# A nanobody against a Vibrionaceae chitinase

A histidine sat in the middle of this site, on a helix running beside a beta strand. The target was a chitinase from the Vibrionaceae, and the binder was a nanobody. Every structure and every effect on binding here came from computational prediction, and none was measured.

The target sequence: MDNMFAMTYDFLGGWGAQTGHLTNLHATKRSWWGQGADVFIEQMIDLGVPAEKLVLGAAYYGRGWEGTKDFDGKLPTGSLVSDKGASFGTDIEEPGYFMYWDLKRNYTSEQGYQYGYDEASEAPFLWHPKKQIYITFEDKRSVKAKTEWAKEKGLAGVFTWELSGDVDGEMTEVIHQTINN

The starting nanobody: QVQLVESGGGVVQPGRSLRLSCAASGSISSFFYIGWYRQAPGKQRELVASILIGVGRINYADSVKGRFTISRDNSKNTMYLQMNSLKPEDTAVYYCYAERGGDVIYINDGEYSYWGQGTQVTVSS

This is the structural model for those sequences.
């Protein structure tokens, strides 16, 4: 049996009316329809796919929303209602899609973006209360958690969609370091 | 099918230098990630230095920064670890590591990842 690549990303994006996690490792009560990489992998194993044939997906990108509602200006502890998916992004022809390198370089605290991390889900996000922008993505912390989980579960490996999102190599390096320790 | 063979280990006094070599039976330009790891007695294996070839990212463990240099020579299918200002704490078995692929990083798969046999480095006064 050839390896099976579990596309454990795109759980949610700007097509939804509320913000949520694109590629969270752990499903929680706050997950969109109970989605998470762990649940997806467990379901494939339950269907008879050997764990050692499964390759866990990591997202080298994010997805975002505009017009997100904010009641107190603090980092969200739950989903936000939004007007629409973001009409901008890394590529003008793919609105609401943000390559990781673009997020790292251009969506900073100096630009007014607040970084948040949902520890139970192992999922990062960016929030701009004044611009009403919310972006769900993947970062070094979340890929480390995914990779540790993949090792613990006896999976075949981790794959990315896609390498050009990580122009500095820092995400890929974290995966290698985590696998080989 | 790929074999990695380390050489250049030995016993040296503190403050001296060694250069480790790792010869590959296949082209090292086909690898995406290469590096050196070490394991001291009673300790876990740890990263010493690595190169992520595609983007050219080089990483060093904090304990060796400024003293060790990783490099490669594609024409000789060889990677190197230049170890300067050696300390007793550097005593370990040193392993070279290489992995082919790119957007897929496999866990313990002998078709994609390769370890050398190890070479002993002993720094003693």
């Amino acid at each position: 049996m050839d390896n099976m690549f579990a596309m454990t990303y795109d759980f949610l994006g700007g097509w939804g009316a509320q913000t949520g996690h694109l590629t969270n490792l752990h499903a929680t009560k706050r997950s969109w329809w109970g989605q998470g990489a762990d649940v997806f992998i467990e379901q494939m194993i339950d269907l008879g796919v050997p764990a050692e044939k499964l390759v866990l997906g990591a997202a080298y990108y994010g997805r975002g929303w505009e017009g997100t509602k904010d009641f107190d200006g603090k980092l969200p502890t739950g989903s936000l209602v939004s007007d629409k998916g973001a009409s901008f992004g890394t590529d003008i022809e793919e609105p609401g899609y943000f390559m990781y390198w673009d997020l790292k370089r251009n969506y900073t605290s100096e630009q007014g973006y607040q970084y948040g991390y949902d520890e139970a889900s192992e999922a990062p996000f960016l929030w701009h209360p004044k611009k009403q922008i919310y972006i769900t993505f993947e970062d070094k912390r979340s890929v480390k958690a995914k990779t540790e989980w993949a090792k613990e579960k006896g999976l075949a490996g981790v794959f990315t969609w896609e390498l050009s999102g990580d122009v500095d190599g820092e995400m890929t390096e974290v995966i290698h370091q985590t696998i080989n320790n | 099918q790929v074999q990695l063979v380390e050489s250049g280990g030995g016993v040296v006094q503190p403050g001296r230098s060694l250069r480790l070599s790792c010869a590959a039976s296949g082209s090292i330009s086909s690898f995406f990630y290469i590096g050196w790891y070490r394991q001291a007695p009673g300790k876990q294996r740890e990263l010493v230095a690595s190169i992520l070839i595609g983007v050219g990212r080089i990483n060093y463990a904090d304990s060796v920064k400024g003293r060790f240099t990783i490099s490669r020579d594609n024409s000789k299918n060889t990677m190197y670890l230049q170890m300067n200002s050696l300390k007793p704490e550097d005593t370990a078995v040193y392993y070279c590591y290489a992995e082919r692929g790119g957007d897929v990083i496999y866990i313990n798969d002998g078709e994609y990842s390769y370890w050398g046999q190890g070479t002993q480095v002993t720094v003693s006064s």

Numbering runs sequentially along each chain, not by an antibody scheme. That histidine, the target's His176, shared its helix with Glu173 and Asn180. The binder's CDR3 paired backbone to backbone with target residues 156 to 160, while CDR2 reached the loop around target Asp168. Each design was built on the best so far, the incumbent.

## The Asp168 loop and the three CDRs

We begin with two swaps, phenylalanine 32 to glycine and arginine 57 to histidine. The interface was predicted to become stronger, and this design became the incumbent. Gly32 gave up the phenylalanine's contacts with target Leu163 and Thr172. His57 kept the hydrogen bond to the backbone of target Asp168 and rested against that residue instead of Gly169 and Glu170. Binder Tyr97 lost its hydrogen bond to target Asn180. These contacts did not explain the gain, and neither swap could claim it alone.

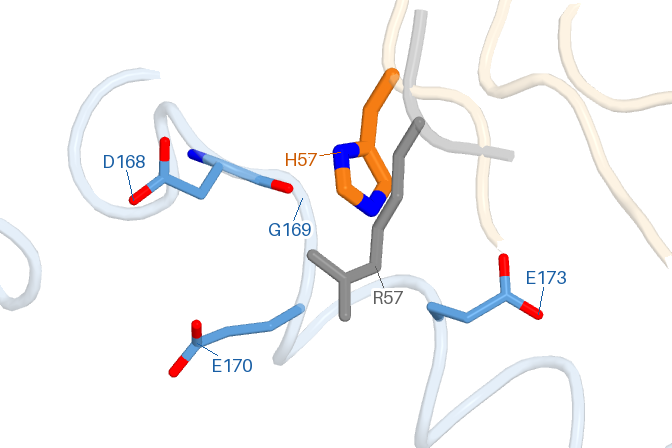
Arginine 57 to histidine near target Asp168, Gly169 and Glu170, with the old side chain gray, the new one orange and target residues blue. The close-ups each come from a single predicted structure, whose polar contacts are dashed; the description keeps to bonds found in a majority of the models.

Next came phenylalanine 31 to leucine, glycine 32 to phenylalanine and histidine 57 to arginine. The modelled interaction was greatly weakened, with no reliable placement of the binder. This was simply the starting sequence plus Leu31, so suspicion fell there, although Phe31 had made no consistent target contact. Perhaps it supported the shape of CDR1.

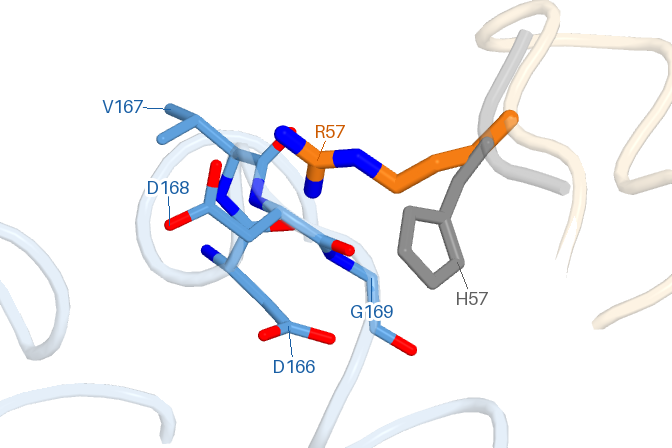
Histidine 57 to arginine, overlaid on the earlier pose, near target Val167, Asp168 and Gly169.

With isoleucine 105 to leucine and aspartate 109 to tyrosine, the design performed far worse than the incumbent in prediction, and its pose was uncertain. Ile105 had bonded to the backbone of target Val158 while nestling against Ile175, His176 and Ile179. Asp109 had no lasting contact. Leucine branches differently and favors strands less than isoleucine, which may have mattered, but the two swaps were not separated.

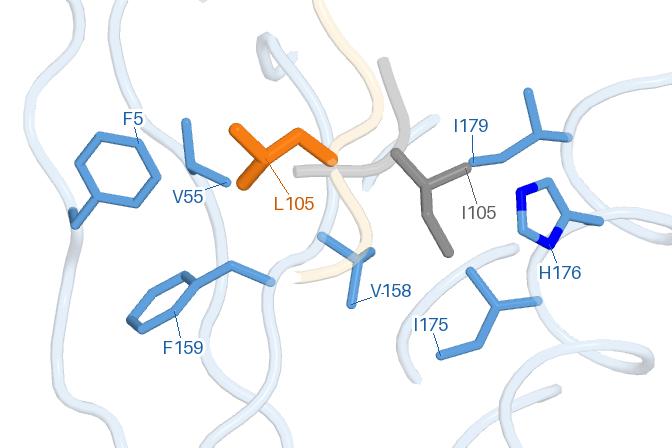
Isoleucine 105 to leucine among target Val158, Ile175, His176 and Ile179.

Under histidine 57 to lysine, the predicted interface grew stronger, giving a new incumbent. Lysine dropped the backbone hydrogen bond but still lay against target Asp168. A flexible, positively charged side chain plausibly suited this acidic loop, and later models showed a salt bridge between the two.

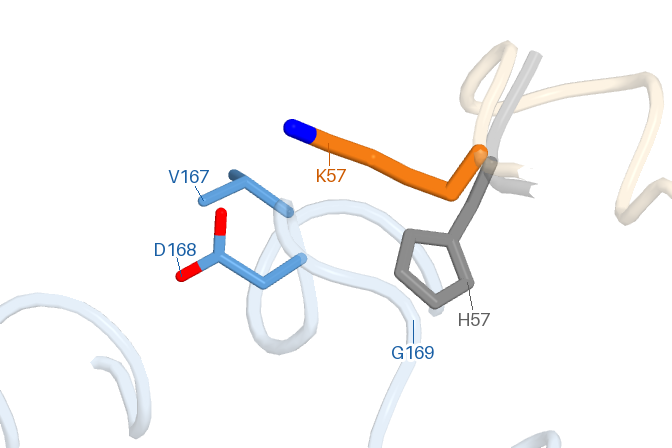
Histidine 57 to lysine beside target Val167, Asp168 and Gly169.

The following design combined glycine 32 to phenylalanine, glycine 102 to arginine and aspartate 109 to asparagine. The computed interaction was strengthened, and all three were carried forward. Gly102 had only grazed target Leu163, whereas arginine leaned against it, presumably through its hydrocarbon stem. Positions 32 and 109 made no consistent contact before or after, and binder Glu99 traded its hydrogen bond to target His176 for simple packing. Arg102 offered the most visible explanation, though its share was not isolated.

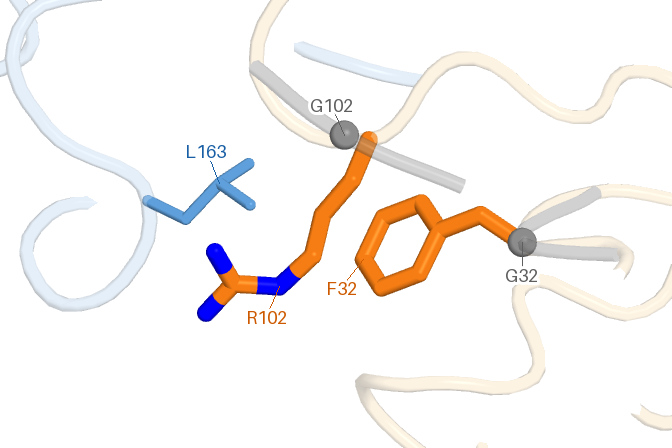
Glycine 102 to arginine and glycine 32 to phenylalanine, with target Leu163.

## The helix face and the strand edge

The tyrosine 33 to arginine design was predicted to perform far worse, and no dependable pose emerged. Tyr33 had hydrogen-bonded to target Glu173 and lain against both it and His176. Arginine might seem a natural partner for glutamate, but charge probably could not replace a flat ring with a well-placed hydroxyl.

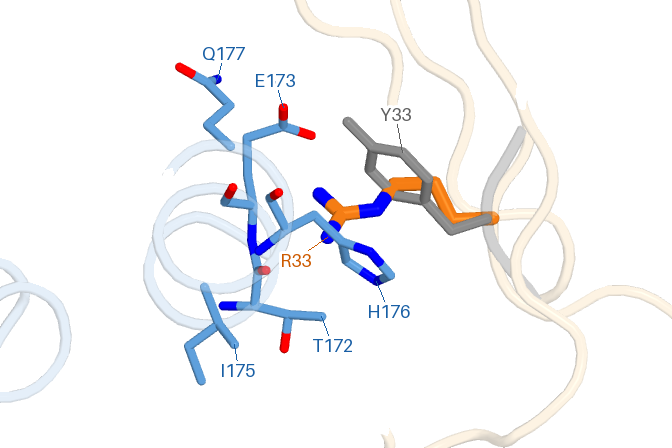
Tyrosine 33 to arginine, overlaid on the earlier pose, near target Glu173 and His176.

Under valine 104 to asparagine and tyrosine 106 to asparagine, the modelled interface became much weaker, leaving the binder's position unresolved. Val104 had sat against target Phe5 and Phe159, while Tyr106 only brushed Asn3, Ala156, Gly157 and Ile179. An amide is a poor match for two aromatic rings, and asparagine also favors strands less than either original residue. Either swap could have contributed.

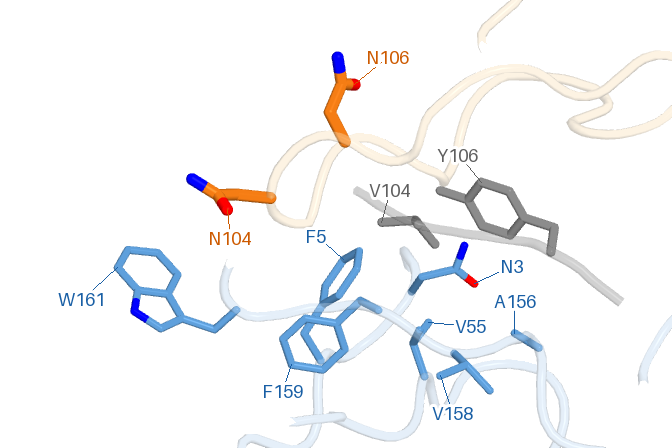
Valine 104 and tyrosine 106 to asparagine, overlaid on the earlier pose, near target Asn3, Phe5 and Phe159.

In the isoleucine 105 to arginine design, the predicted interaction was severely weakened. No trustworthy pose remained. The likely trouble was a long, charged side chain in the greasy space between target Ile175 and Ile179, where isoleucine had fitted.

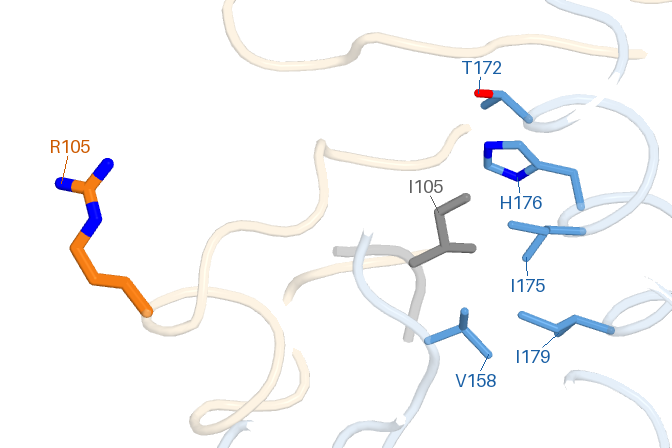
Isoleucine 105 to arginine, overlaid on the earlier pose, near target Ile175, His176 and Ile179.

Aspartate 103 to glutamine fell far below the incumbent in prediction, again without a settled pose. Asp103 had touched target Leu163 and bonded to Thr160 backbone to backbone. Glutamine could in principle make that same bond, so the contacts left this loss unexplained.

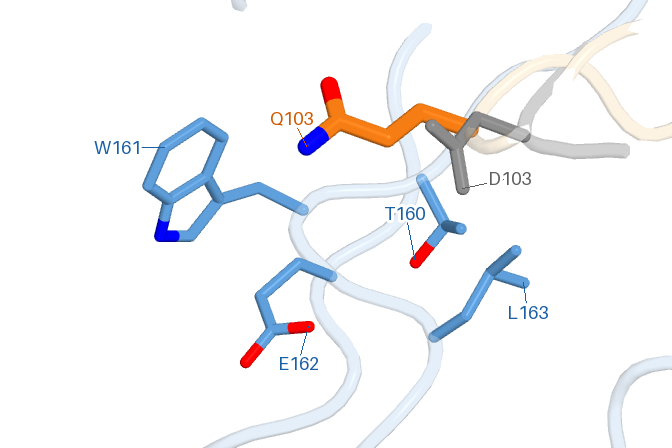
Aspartate 103 to glutamine beside target Thr160, Trp161, Glu162 and Leu163.

With serine 50 to asparagine, the computed interface became far weaker. Asparagine kept serine's hydrogen bond to target Glu173, but binder Tyr33 lost both its bond and its packing there, and binder Leu52 came off target Thr172. The larger side chain apparently preserved its own contact at its neighbors' expense.

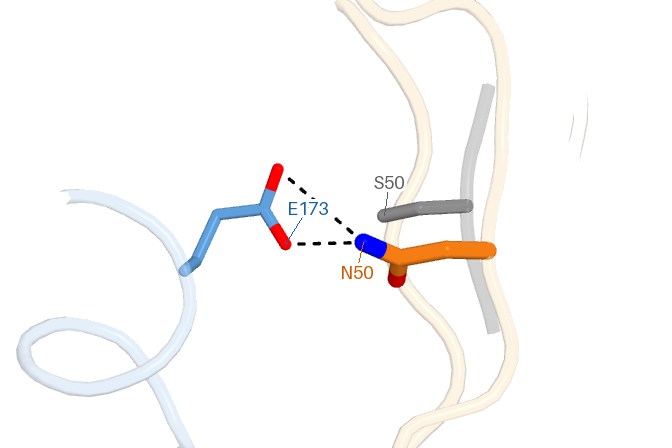
Serine 50 to asparagine beside target Glu173.

In the isoleucine 105 to phenylalanine design, the modelled interaction was sharply weakened. The backbone bond to target Val158 survived, but the ring left Ile179, reached Thr160 and Thr172, and the pose shifted. Binder Glu99 and Arg102 lost their contacts with target His176 and Leu163. Being hydrophobic was seemingly not enough here, and shape mattered too.

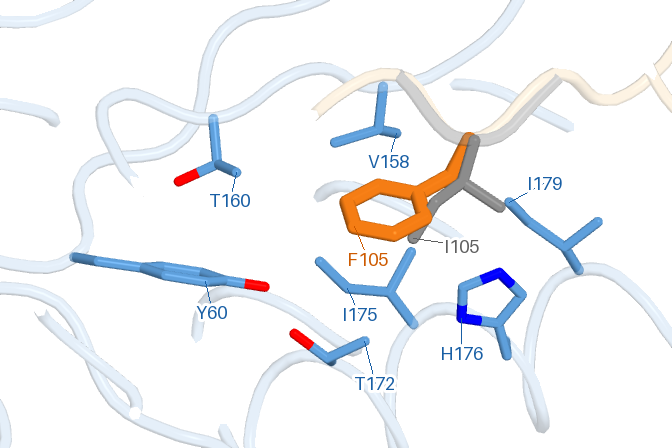
Isoleucine 105 to phenylalanine among target Thr160, Thr172, Ile175, His176 and Ile179.

## Around Leu163

The phenylalanine 32 to valine design was expected to perform far worse than the incumbent. Neither residue held a consistent target contact, though binder Lys57 lost its packing against target Asp168. Glycine had been tolerated here earlier, so lost bulk was an incomplete explanation. The branched valine may have altered the conformation of CDR1.

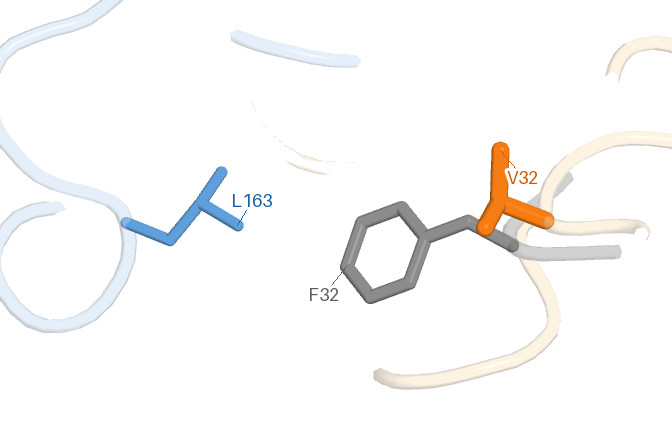
Phenylalanine 32 to valine, with target Leu163.

Under arginine 102 to lysine, the predicted interface became neither stronger nor weaker, and arginine stayed. Both side chains rested on target Leu163, suggesting that a long stem with a positive tip served equally well in either form.

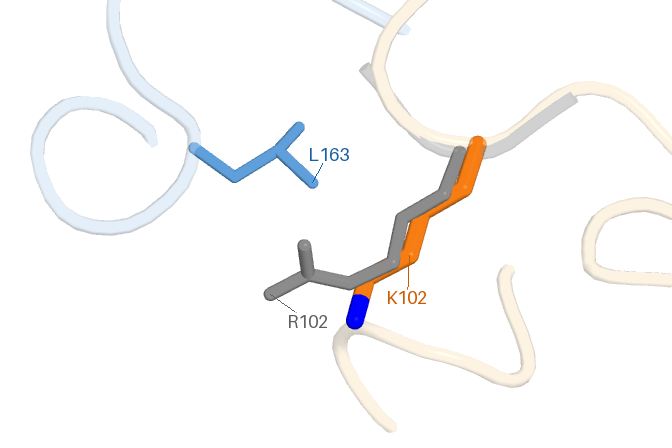
Arginine 102 to lysine against target Leu163.

## Along the helix and its flanking loops

In the tyrosine 97 to phenylalanine design, the computed interaction was strengthened, and it became the incumbent. Both rings lay against target Asn180. The tyrosine's hydrogen bond to that residue had vanished in the first design, so the swap may have removed a hydroxyl that was costly to bury without a partner.

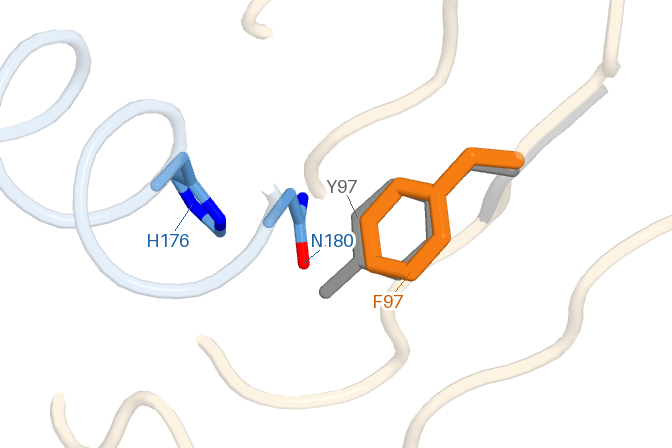
Tyrosine 97 to phenylalanine near target His176 and Asn180.

Isoleucine 107 to tyrosine performed far worse in prediction. Tyrosine kept the backbone bond to target Ala156 and added hydrogen bonds to the backbones of Ala150, Lys151 and Leu155, though it no longer packed against Ala150 or Ala156. A few contacts appeared elsewhere, but binder Tyr37 lost its bond to target Asn180, and binder Phe97 and Arg45 came away from Asn180 and Asn181. The bulky ring seemed to buy local bonds by loosening the framework's hold on the helix end.

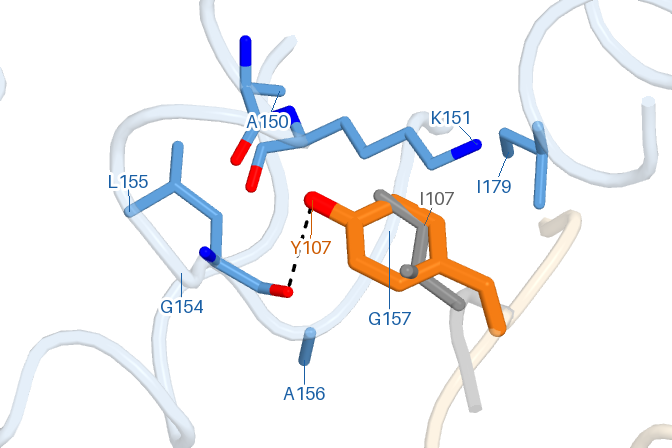
Isoleucine 107 to tyrosine among target Ala150, Lys151, Leu155, Ala156 and Ile179.

Under serine 50 to histidine, the modelled interface became much weaker. Histidine touched target Glu173 without hydrogen-bonding to it, and binder Tyr33 lost its bond there too. Binder Tyr37 moved from target Asn180 to His176, which Phe97 now also touched. As with asparagine, position 50 appeared to have little room to spare.

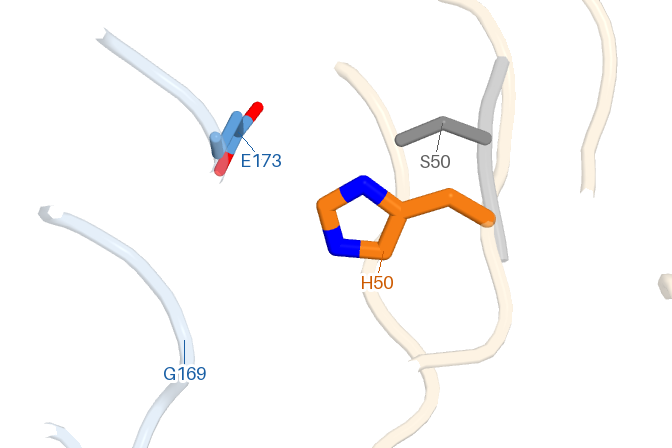
Serine 50 to histidine near target Gly169 and Glu173.

In the lysine 57 to histidine design, the predicted interaction was weakened. Histidine regained the backbone hydrogen bond to target Asp168 and touched Gly169, but the salt bridge disappeared, as did binder Arg45's packing on target Asn181. This agreed with the earlier swap in the opposite direction, and suggested that the charge pair was worth more than the backbone bond.

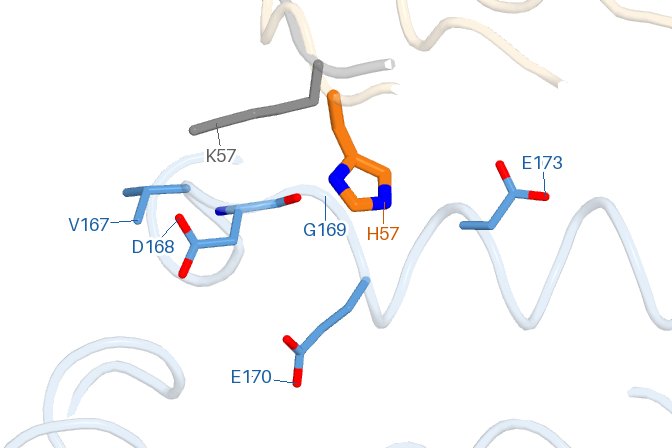
Lysine 57 to histidine near target Asp168, Gly169 and Glu170.

## What the target wanted

The best design was the one that introduced Phe97, and its predicted binding was far better than the start's, with a confidently modelled interface. It carried four net swaps: arginine 57 to lysine, tyrosine 97 to phenylalanine, glycine 102 to arginine and aspartate 109 to asparagine.

Its sequence: QVQLVESGGGVVQPGRSLRLSCAASGSISSFFYIGWYRQAPGKQRELVASILIGVGKINYADSVKGRFTISRDNSKNTMYLQMNSLKPEDTAVYYCFAERGRDVIYINNGEYSYWGQGTQVTVSS

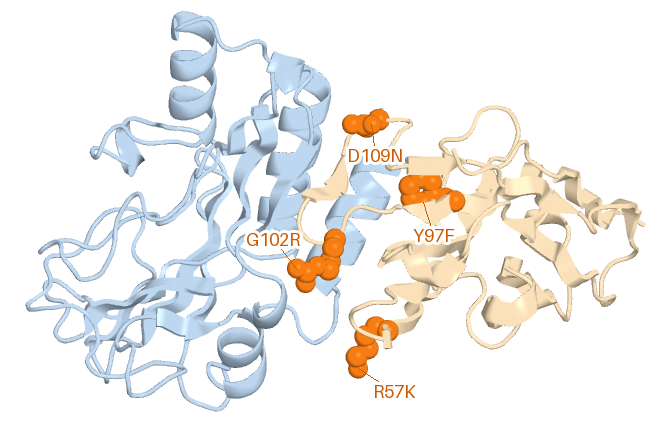
The final complex, with the target pale blue, the binder pale orange and side chains that differ from the start as orange spheres.

The predictions favored a CDR3 that paired with the target's strand through binder Asp103, Ile105 and Ile107, with Val104 against the target's two phenylalanines. Positions 105 and 107 did best with compact, branched hydrophobic side chains. On the helix, they favored Tyr33 and a small Ser50 sharing target Glu173, and a plain phenyl ring at 97 beside Tyr37's bond to target Asn180. At the margins, they preferred lysine at 57 for target Asp168 and accepted arginine or lysine at 102 over Leu163.

They disfavored rings at 105 or 107, arginine at 105 or 33, glutamine at 103 and larger residues at 50. Positions 31 and 32 called for caution even without direct contacts. Above all, a new hydrogen bond did not pay in these models when it came at the cost of the contacts around it.